The target is a PucR C-terminal helix-turn-helix domain-containing protein from Eubacteriales, or possibly one domain of it.

Target sequence: MDKNLLHTGISFIENDLNISKTSSYLFLHRNTLIYRLEKIKEILGLDIKTFKDAFIFYISIKSYFISKP

Starting antibody Fv: VH: QVQLQESGPGLVKPSETLSLTCAVSGYSISSNDFEGWIRQPPGKGLEWIGSINENGKTAYNPSLKSRVTISVDTSKNQFSLKLSSVTAADTAVYYCAGDGDDEQPFANWGQGTLVTVSS VL: QSVLTQPPSVSAAPGQKVTISCSGSSSVSEYDLFSWYQQLPGTAPKLLIYDNNKRPSGIPDRFSGSKSGTSATLGITGLQTGDEADYYCGTDLGNGTYVFGGGTKLEIK

Backbone model:
Amino acid sequence: MDKNLLHTGISFIENDLNISKTSSYLFLHRNTLIYRLEKIKEILGLDIKTFKDAFIFYISIKSYFISKP
Amino acid sequence: QVQLQESGPGLVKPSETLSLTCAVSGYSISSNDFEGWIRQPPGKGLEWIGSINENGKTAYNPSLKSRVTISVDTSKNQFSLKLSSVTAADTAVYYCAGDGDDEQPFANWGQGTLVTVSS
Amino acid sequence: QSVLTQPPSVSAAPGQKVTISCSGSSSVSEYDLFSWYQQLPGTAPKLLIYDNNKRPSGIPDRFSGSKSGTSATLGITGLQTGDEADYYCGTDLGNGTYVFGGGTKLEIK
């Protein structure tokens, strides 16, 4: 998955699943953020605007980085 | 009626600071996503200088960022540009612009003001 | 070189159609949204297309936009002499900056 898309997903979760807070943090237009979140859903089947899918996404990413040497 | 209007000196000496203000009417800067400055050297293309968001966070064109400051005065509904250490290469028409409805990037533009950098 | 590359000029006859390309460099993500701006001679730019393919209110449907990967295309049908202008693409970059293409001069003849 694209590095920018991964960073967007992590940032969205770390900003409380809040579109406005995340777009301000990333300095992106809100529509760009929404477009990227839809791409995460298309690629992974995860709608990270919902808590369940955000949890799966976040743990999967954090577990991957923790398991690396 | 949304209106943006640039104001400031049309002539600036080399090595001095270019300073412009954009007066905004028809919407509140504090409730809009982005406002920005774009310039256009005579006969050339558009160059984004920088933007400021509703939280006062800024981002600048990397080629200019050491010389650029953008700020907002919410009480006057104005935002401004300072570009330090100017040279003849900074001669351009300077536009202020802001986002429109439905998060339209830079949907609202001022009419532009020519700033000439000359001895 | 340029982050967004546009042809310097295109030309077509009145009533015809034209497309204007905007090719992104490696700095452009395929997950970015493109906008298009029209600049009539002596005037400020005007937003024609946002979010790749949406038109602001008041923009006629003979203006259209599309995106493929990191490249965007502006389409103009039913060309009128009043369409003679410079056209710029623009997009947010992933690093929080904005960028415009170099511009394309449309000549009607």

The site comprises the target's Leu26–His29 loop, its flanking helices and residues near the N-terminus. The prefixes H: and L: mark the antibody's heavy and light chains, numbered sequentially, and unprefixed residues belong to the target. All structures and effects on binding are computed, not measured.

## Variant 1

L:D51F/L:L93A is predicted to bind about as well as the starting design, which remains the current lead. In CDR-L2, L:Phe51 still packs against Asn31 but cannot make the aspartate's hydrogen bond, while shortening L:Leu93 removes only a marginal contact with Leu28. Neither interaction appears essential.

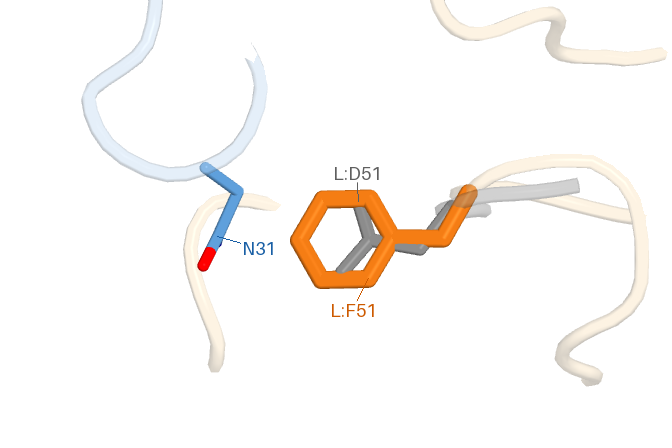
L:D51F beside Asn31, with the old side chain in gray, the new one in orange and the target in blue. Only one of the repeated predictions is pictured each time, with dashes for its possible hydrogen bonds; the description keeps to bonds found in a majority of the models.

## Variant 2

H:F34H/H:D99M makes little difference to predicted binding and is not kept. In CDR-H1, H:His34 preserves the ring packing against Phe27, Leu28 and His29 and adds a hydrogen bond to the Leu28 backbone. In CDR-H3, H:Met99 gives up the hydrogen bond to His29. Gain and loss may cancel.

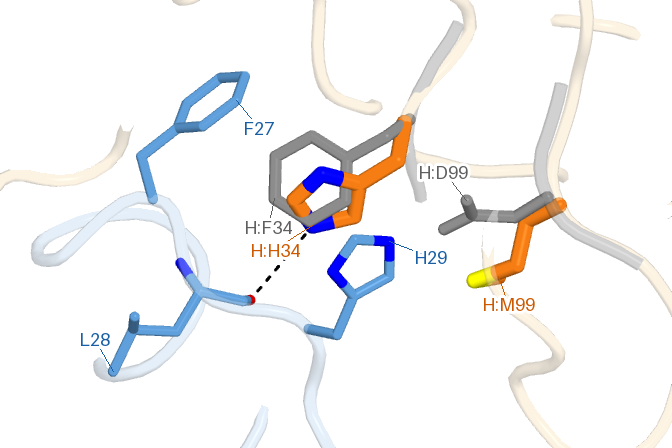
H:F34H/H:D99M with Phe27, Leu28 and His29.

## Variant 3

With L:L33M/L:D92Q, predicted binding rises, and both substitutions enter the current lead. In CDR-L1, L:Met33 packs against Asn31, Thr32 and Tyr35, as leucine did. In CDR-L3, the longer, neutral L:Gln92 trades a hydrogen bond to His29 for one to the Phe27 backbone and packs against Leu28. H:Asp33, H:Asp99 and H:Glu103 also settle against His29, suggesting a closer fit around the loop.

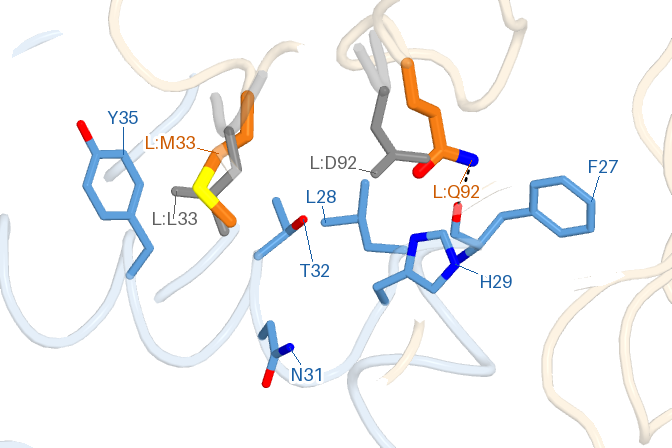
L:L33M/L:D92Q with Phe27, Leu28, His29, Asn31, Thr32 and Tyr35.

## Variant 4

Carrying H:E103R/L:Y31L, the antibody is expected to attach more firmly, and this becomes the current lead. In CDR-L1, L:Tyr31 touched Asp2, Leu5 and Lys39, whereas the compact L:Leu31 packs against Leu5 and Arg36. In CDR-H3, H:Arg103 replaces a salt bridge to Arg30 with a nearby like charge, but packs along His29–Asn31 and hydrogen-bonds to His29 through its backbone. L:Gln92 gains a bond to the His29 backbone. Improved fit may outweigh the repulsion.

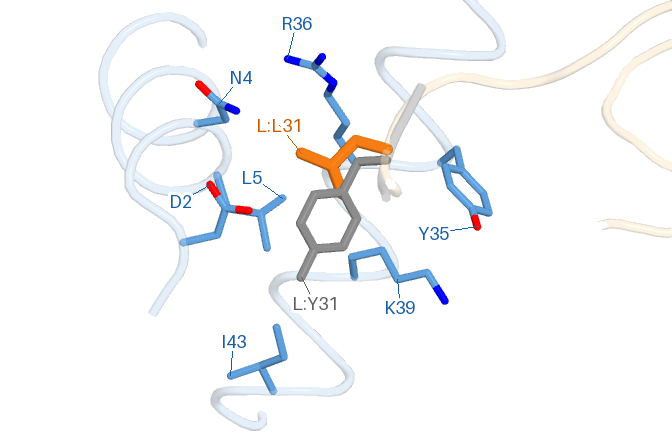
L:Y31L with Asp2, Asn4, Leu5, Tyr35, Arg36, Lys39 and Ile43.

## Variant 5

The affinity of H:D99N/L:G94N is estimated to be lower than that of the current lead. In CDR-L3, L:Asn94 adds hydrogen bonds to Asn4 and Arg36 where glycine made little contact. However, H:Asn99 loses the aspartate's bond and packing with His29, and L:Met33 leaves Asn31. Which change dominates is unclear.

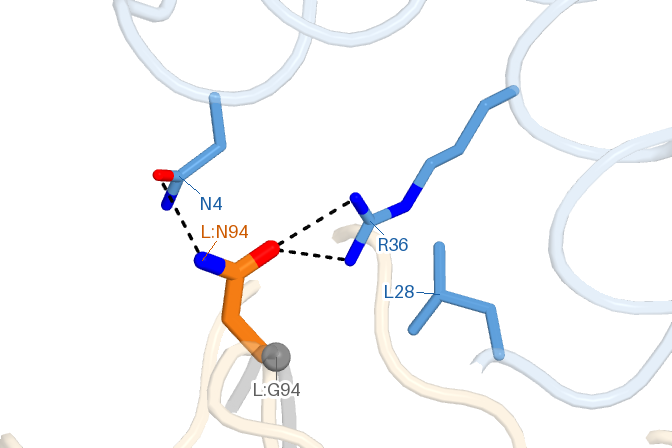
L:G94N with Asn4, Leu28 and Arg36.

## Variant 6

Modeling suggests that H:D33Y/H:R103E/L:M33L/L:Q92D loses much affinity. In the current lead, H:Asp33 of CDR-H1 hydrogen-bonds to His29 and the Arg30 backbone and forms a salt bridge with Arg30; tyrosine only grazes Arg30. The other substitutions restore starting residues, recovering the H:Glu103 salt bridge but losing the hold of L:Gln92 on the loop backbone. Both polar losses plausibly contribute.

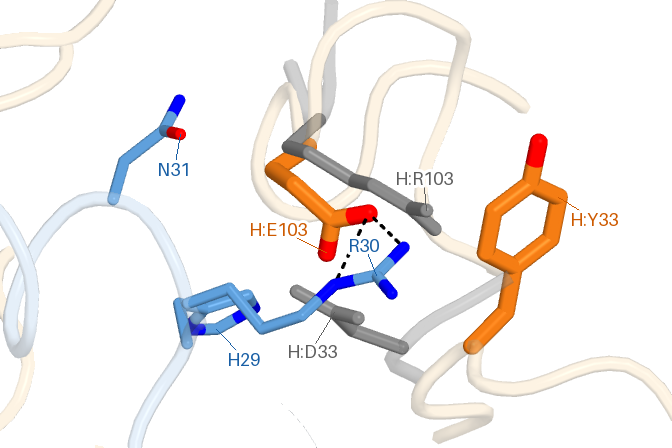
H:R103E/H:D33Y with His29, Arg30 and Asn31.

## Variant 7

Against the current lead, H:F34I/H:D99E/H:R103F/L:S29G is predicted to be far weaker. H:Ile34 keeps His29 but loses Phe27 and Leu28, and H:Phe103 retains only Arg30. H:Glu99 preserves the bond to His29, and L:29 makes no steady contact with either residue. Reduced coverage of the loop is a likely cause.

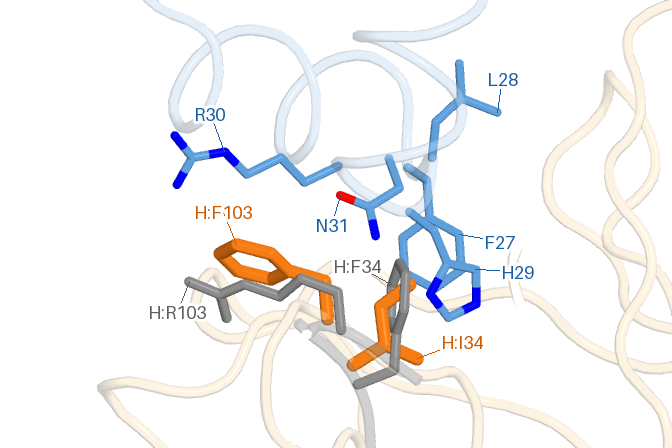
H:R103F/H:F34I with Phe27, Leu28, His29, Arg30 and Asn31.

## Variant 8

H:D33K/H:K57R/L:L31Y/L:M33L worsens predicted binding. H:Lys33 loses the aspartate's contacts, as might be expected of a positive charge near Arg30. L:Tyr31 returns to Asp2 and Lys39 at the expense of Arg36, while L:Leu33 keeps the methionine's partners. In CDR-H2, H:Arg57 adds a bond to the Ser24 backbone, apparently too little to compensate.

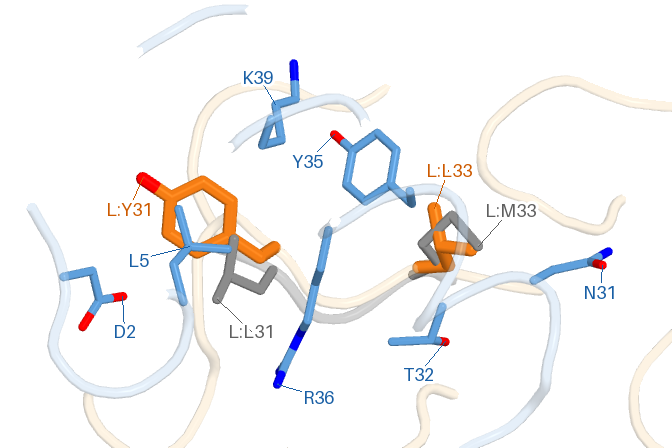
L:L31Y/L:M33L with Asp2, Leu5, Asn31, Thr32, Tyr35, Arg36 and Lys39.

## Variant 9

Given H:T58V/L:G96N, predicted binding drops sharply. H:58 in CDR-H2 only brushes Phe27 before and after, while L:Asn96 in CDR-L3 now packs against it. The contacts do not explain the drop, though the loop may need glycine's small size or backbone freedom.

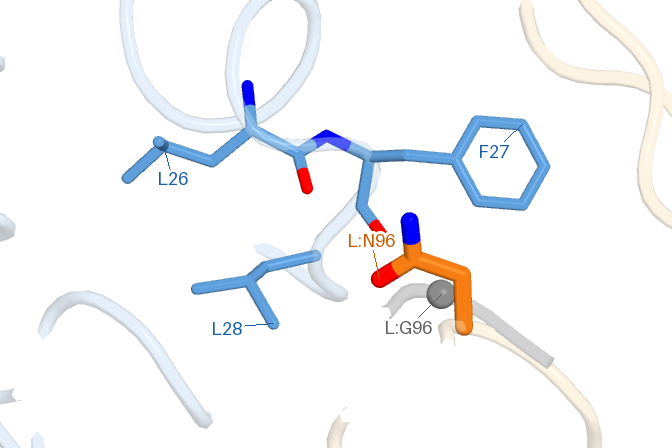
L:G96N with Leu26, Phe27 and Leu28.

## Variant 10

Carrying H:D33L/H:N53H/H:K57R/L:M33L, the antibody is expected to attach far less firmly. In CDR-H2, H:His53 packs against Ser24 instead of Phe27, and H:Arg57 adds contacts with Ser24 and Tyr25. L:Leu33 keeps the same partners. Nonpolar H:Leu33, however, loses His29 and Arg30, and CDR-H3 packing against His29 and Asn31 recedes, again implicating the missing aspartate.

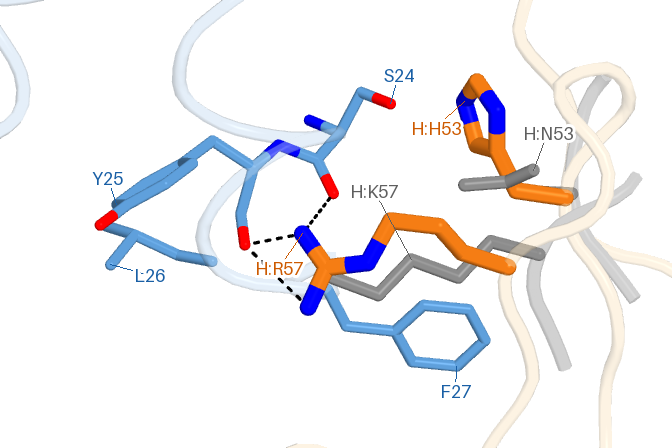
H:K57R/H:N53H with Ser24, Tyr25, Leu26 and Phe27.

## Variant 11

The estimated affinity of H:D33L/H:D99Y is far below that of the current lead. H:Leu33 makes no steady contact, H:Tyr99 packs against His29 without a hydrogen bond, and H:Pro105 loses its contact there. Removing both carboxylates probably leaves His29 and Arg30 short of polar partners.

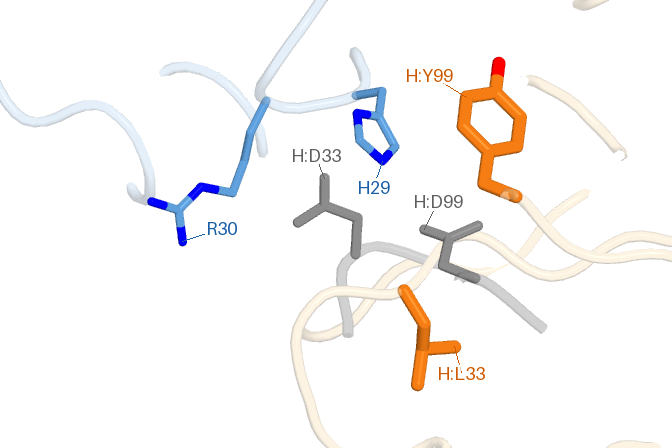
H:D33L/H:D99Y with His29 and Arg30.

## Variant 12

Modeling suggests that H:F34L/H:R103S roughly retains affinity, and the current lead stands. H:Leu34 loses Leu28 but, unlike isoleucine, keeps Phe27. H:Ser103 gives up most of the arginine's contact with His29–Asn31 but also removes the like charge beside Arg30, and L:Gln92 gains another bond to His29. These effects may balance.

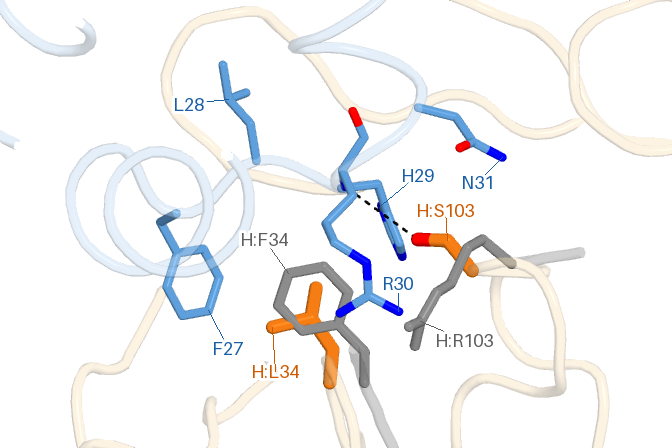
H:R103S/H:F34L with Phe27, Leu28, His29, Arg30 and Asn31.

## Variant 13

Relative to the current lead, H:T58F/H:D99L/L:E30L/L:G94W is predicted to be far weaker. The complex cannot be modeled reliably, so its contacts are unknown. Leucine cannot reproduce the H:Asp99 bond to His29, and the other substitutions put hydrophobic bulk at lightly contacting positions. Crowding by tryptophan near Leu28 and Arg36 is one possible cause.

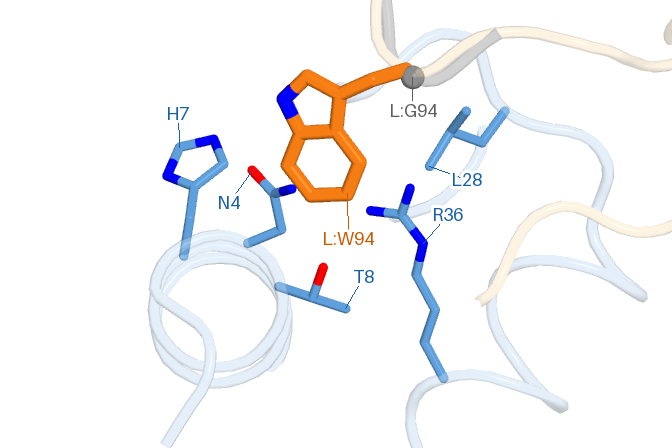
L:G94W laid onto the current lead's pose, with Asn4, His7, Thr8, Leu28 and Arg36.

## Variant 14

H:N53H/H:A59K/H:D99E/L:G94N improves predicted binding and becomes the current lead. L:Asn94 again bonds to Asn4 and Arg36. In CDR-H2, H:His53 shifts from Phe27 to Ser24, H:Lys59 offers Phe27 a longer side chain than alanine, and H:Lys57 gains a bond to the Ser24 backbone. H:Glu99 largely withdraws from His29, which L:Gln92 engages further. Since L:G94N and H:N53H also occur in variants predicted to be weaker, the benefit seems to depend on the combination.

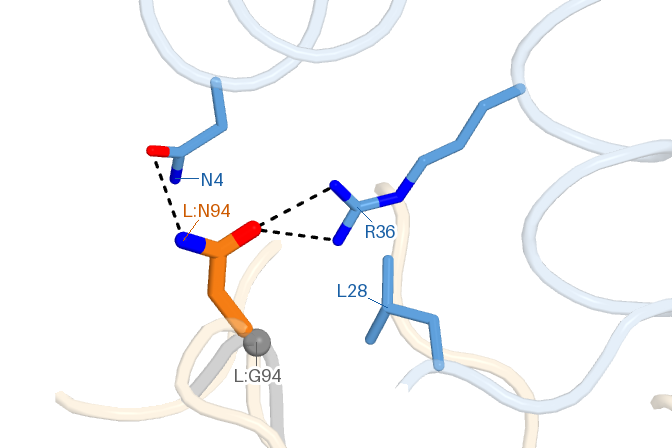
L:G94N with Asn4, Leu28 and Arg36.

## Variant 15

With H:K59H/L:E30Q, predicted binding drops. H:His59 still packs against Phe27, L:30 in CDR-L1 remains marginal to Tyr35, and L:Met33 loses Thr32. These small shifts explain little, although both substitutions remove a charge.

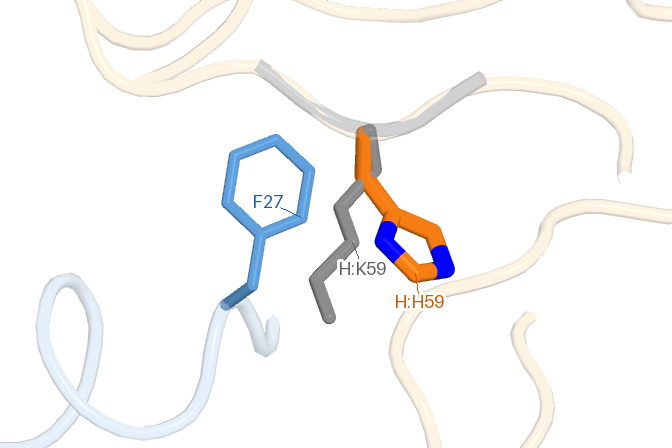
H:K59H beside Phe27.

## Variant 16

Carrying H:K59W/L:L31F, the antibody is expected to attach much less firmly. L:Phe31 leaves Asn4 and, like tyrosine, reaches Asp2 and Lys39. H:Trp59 contacts Phe27, but H:Phe34 and H:Ser51 no longer do, and H:Asp33 loses packing against Arg30. The larger rings may push the heavy chain out of position.

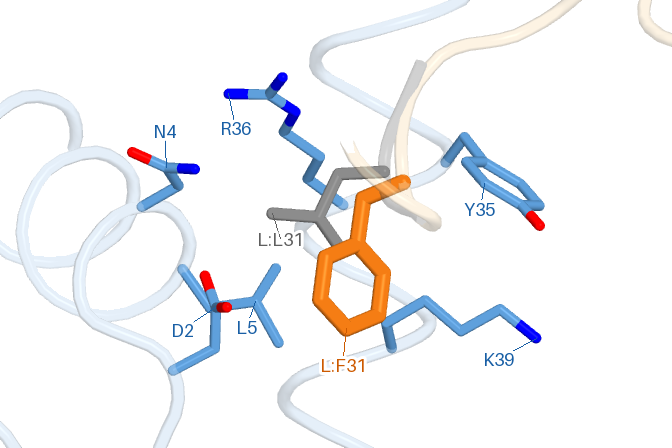
L:L31F with Asp2, Asn4, Leu5, Tyr35, Arg36 and Lys39.

## Overall design and target preferences

Variant 14 is the best design, with a confidently modeled interface and far stronger predicted binding than the start. It carries H:N53H/H:A59K/H:D99E/H:E103R and L:Y31L/L:L33M/L:D92Q/L:G94N.

Final sequence: VH: QVQLQESGPGLVKPSETLSLTCAVSGYSISSNDFEGWIRQPPGKGLEWIGSIHENGKTKYNPSLKSRVTISVDTSKNQFSLKLSSVTAADTAVYYCAGEGDDRQPFANWGQGTLVTVSS VL: QSVLTQPPSVSAAPGQKVTISCSGSSSVSELDMFSWYQQLPGTAPKLLIYDNNKRPSGIPDRFSGSKSGTSATLGITGLQTGDEADYYCGTQLNNGTYVFGGGTKLEIK

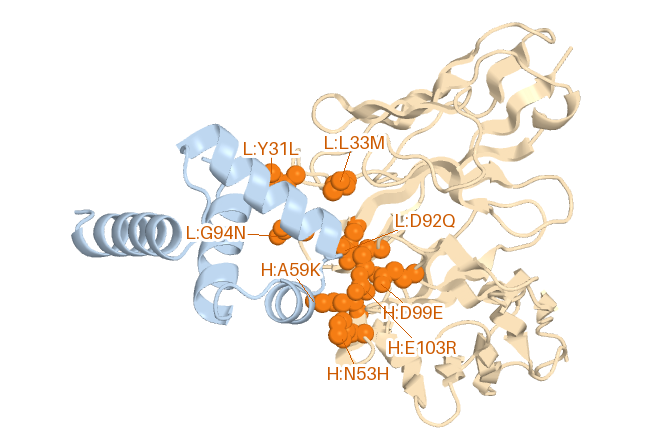
The final complex, with the target in pale blue, the antibody in pale orange and side chains that differ from the start as orange spheres.

No substitution is tested alone, so preferences at individual positions are inferences. The predictions favor close coverage of Phe27–Arg30: aspartate at H:33 to pair with Arg30, glutamine at L:92 to bond with the loop backbone, and a side chain at H:34 that reaches both Phe27 and His29, such as phenylalanine, histidine or leucine. Lysines at H:57 and H:59 pack against Phe27, while H:Asn55 and H:Lys57 hydrogen-bond to Ser24. A salt bridge from H:103 and a hydrogen bond from H:99 both appear dispensable.

On the light-chain side, the predictions favor compact leucine at L:31 against Leu5 and Arg36, methionine at L:33 against Thr32 and Tyr35, and L:Asp32 paired with Arg36. In the right combination, asparagine at L:94 bridges Asn4 and Arg36. The changes to avoid are those that accompany predicted losses: replacing H:Asp33, returning aromatic rings to L:31, placing rings at H:59, adding hydrophobic bulk at the periphery, and altering H:Thr58 and L:Gly96 together.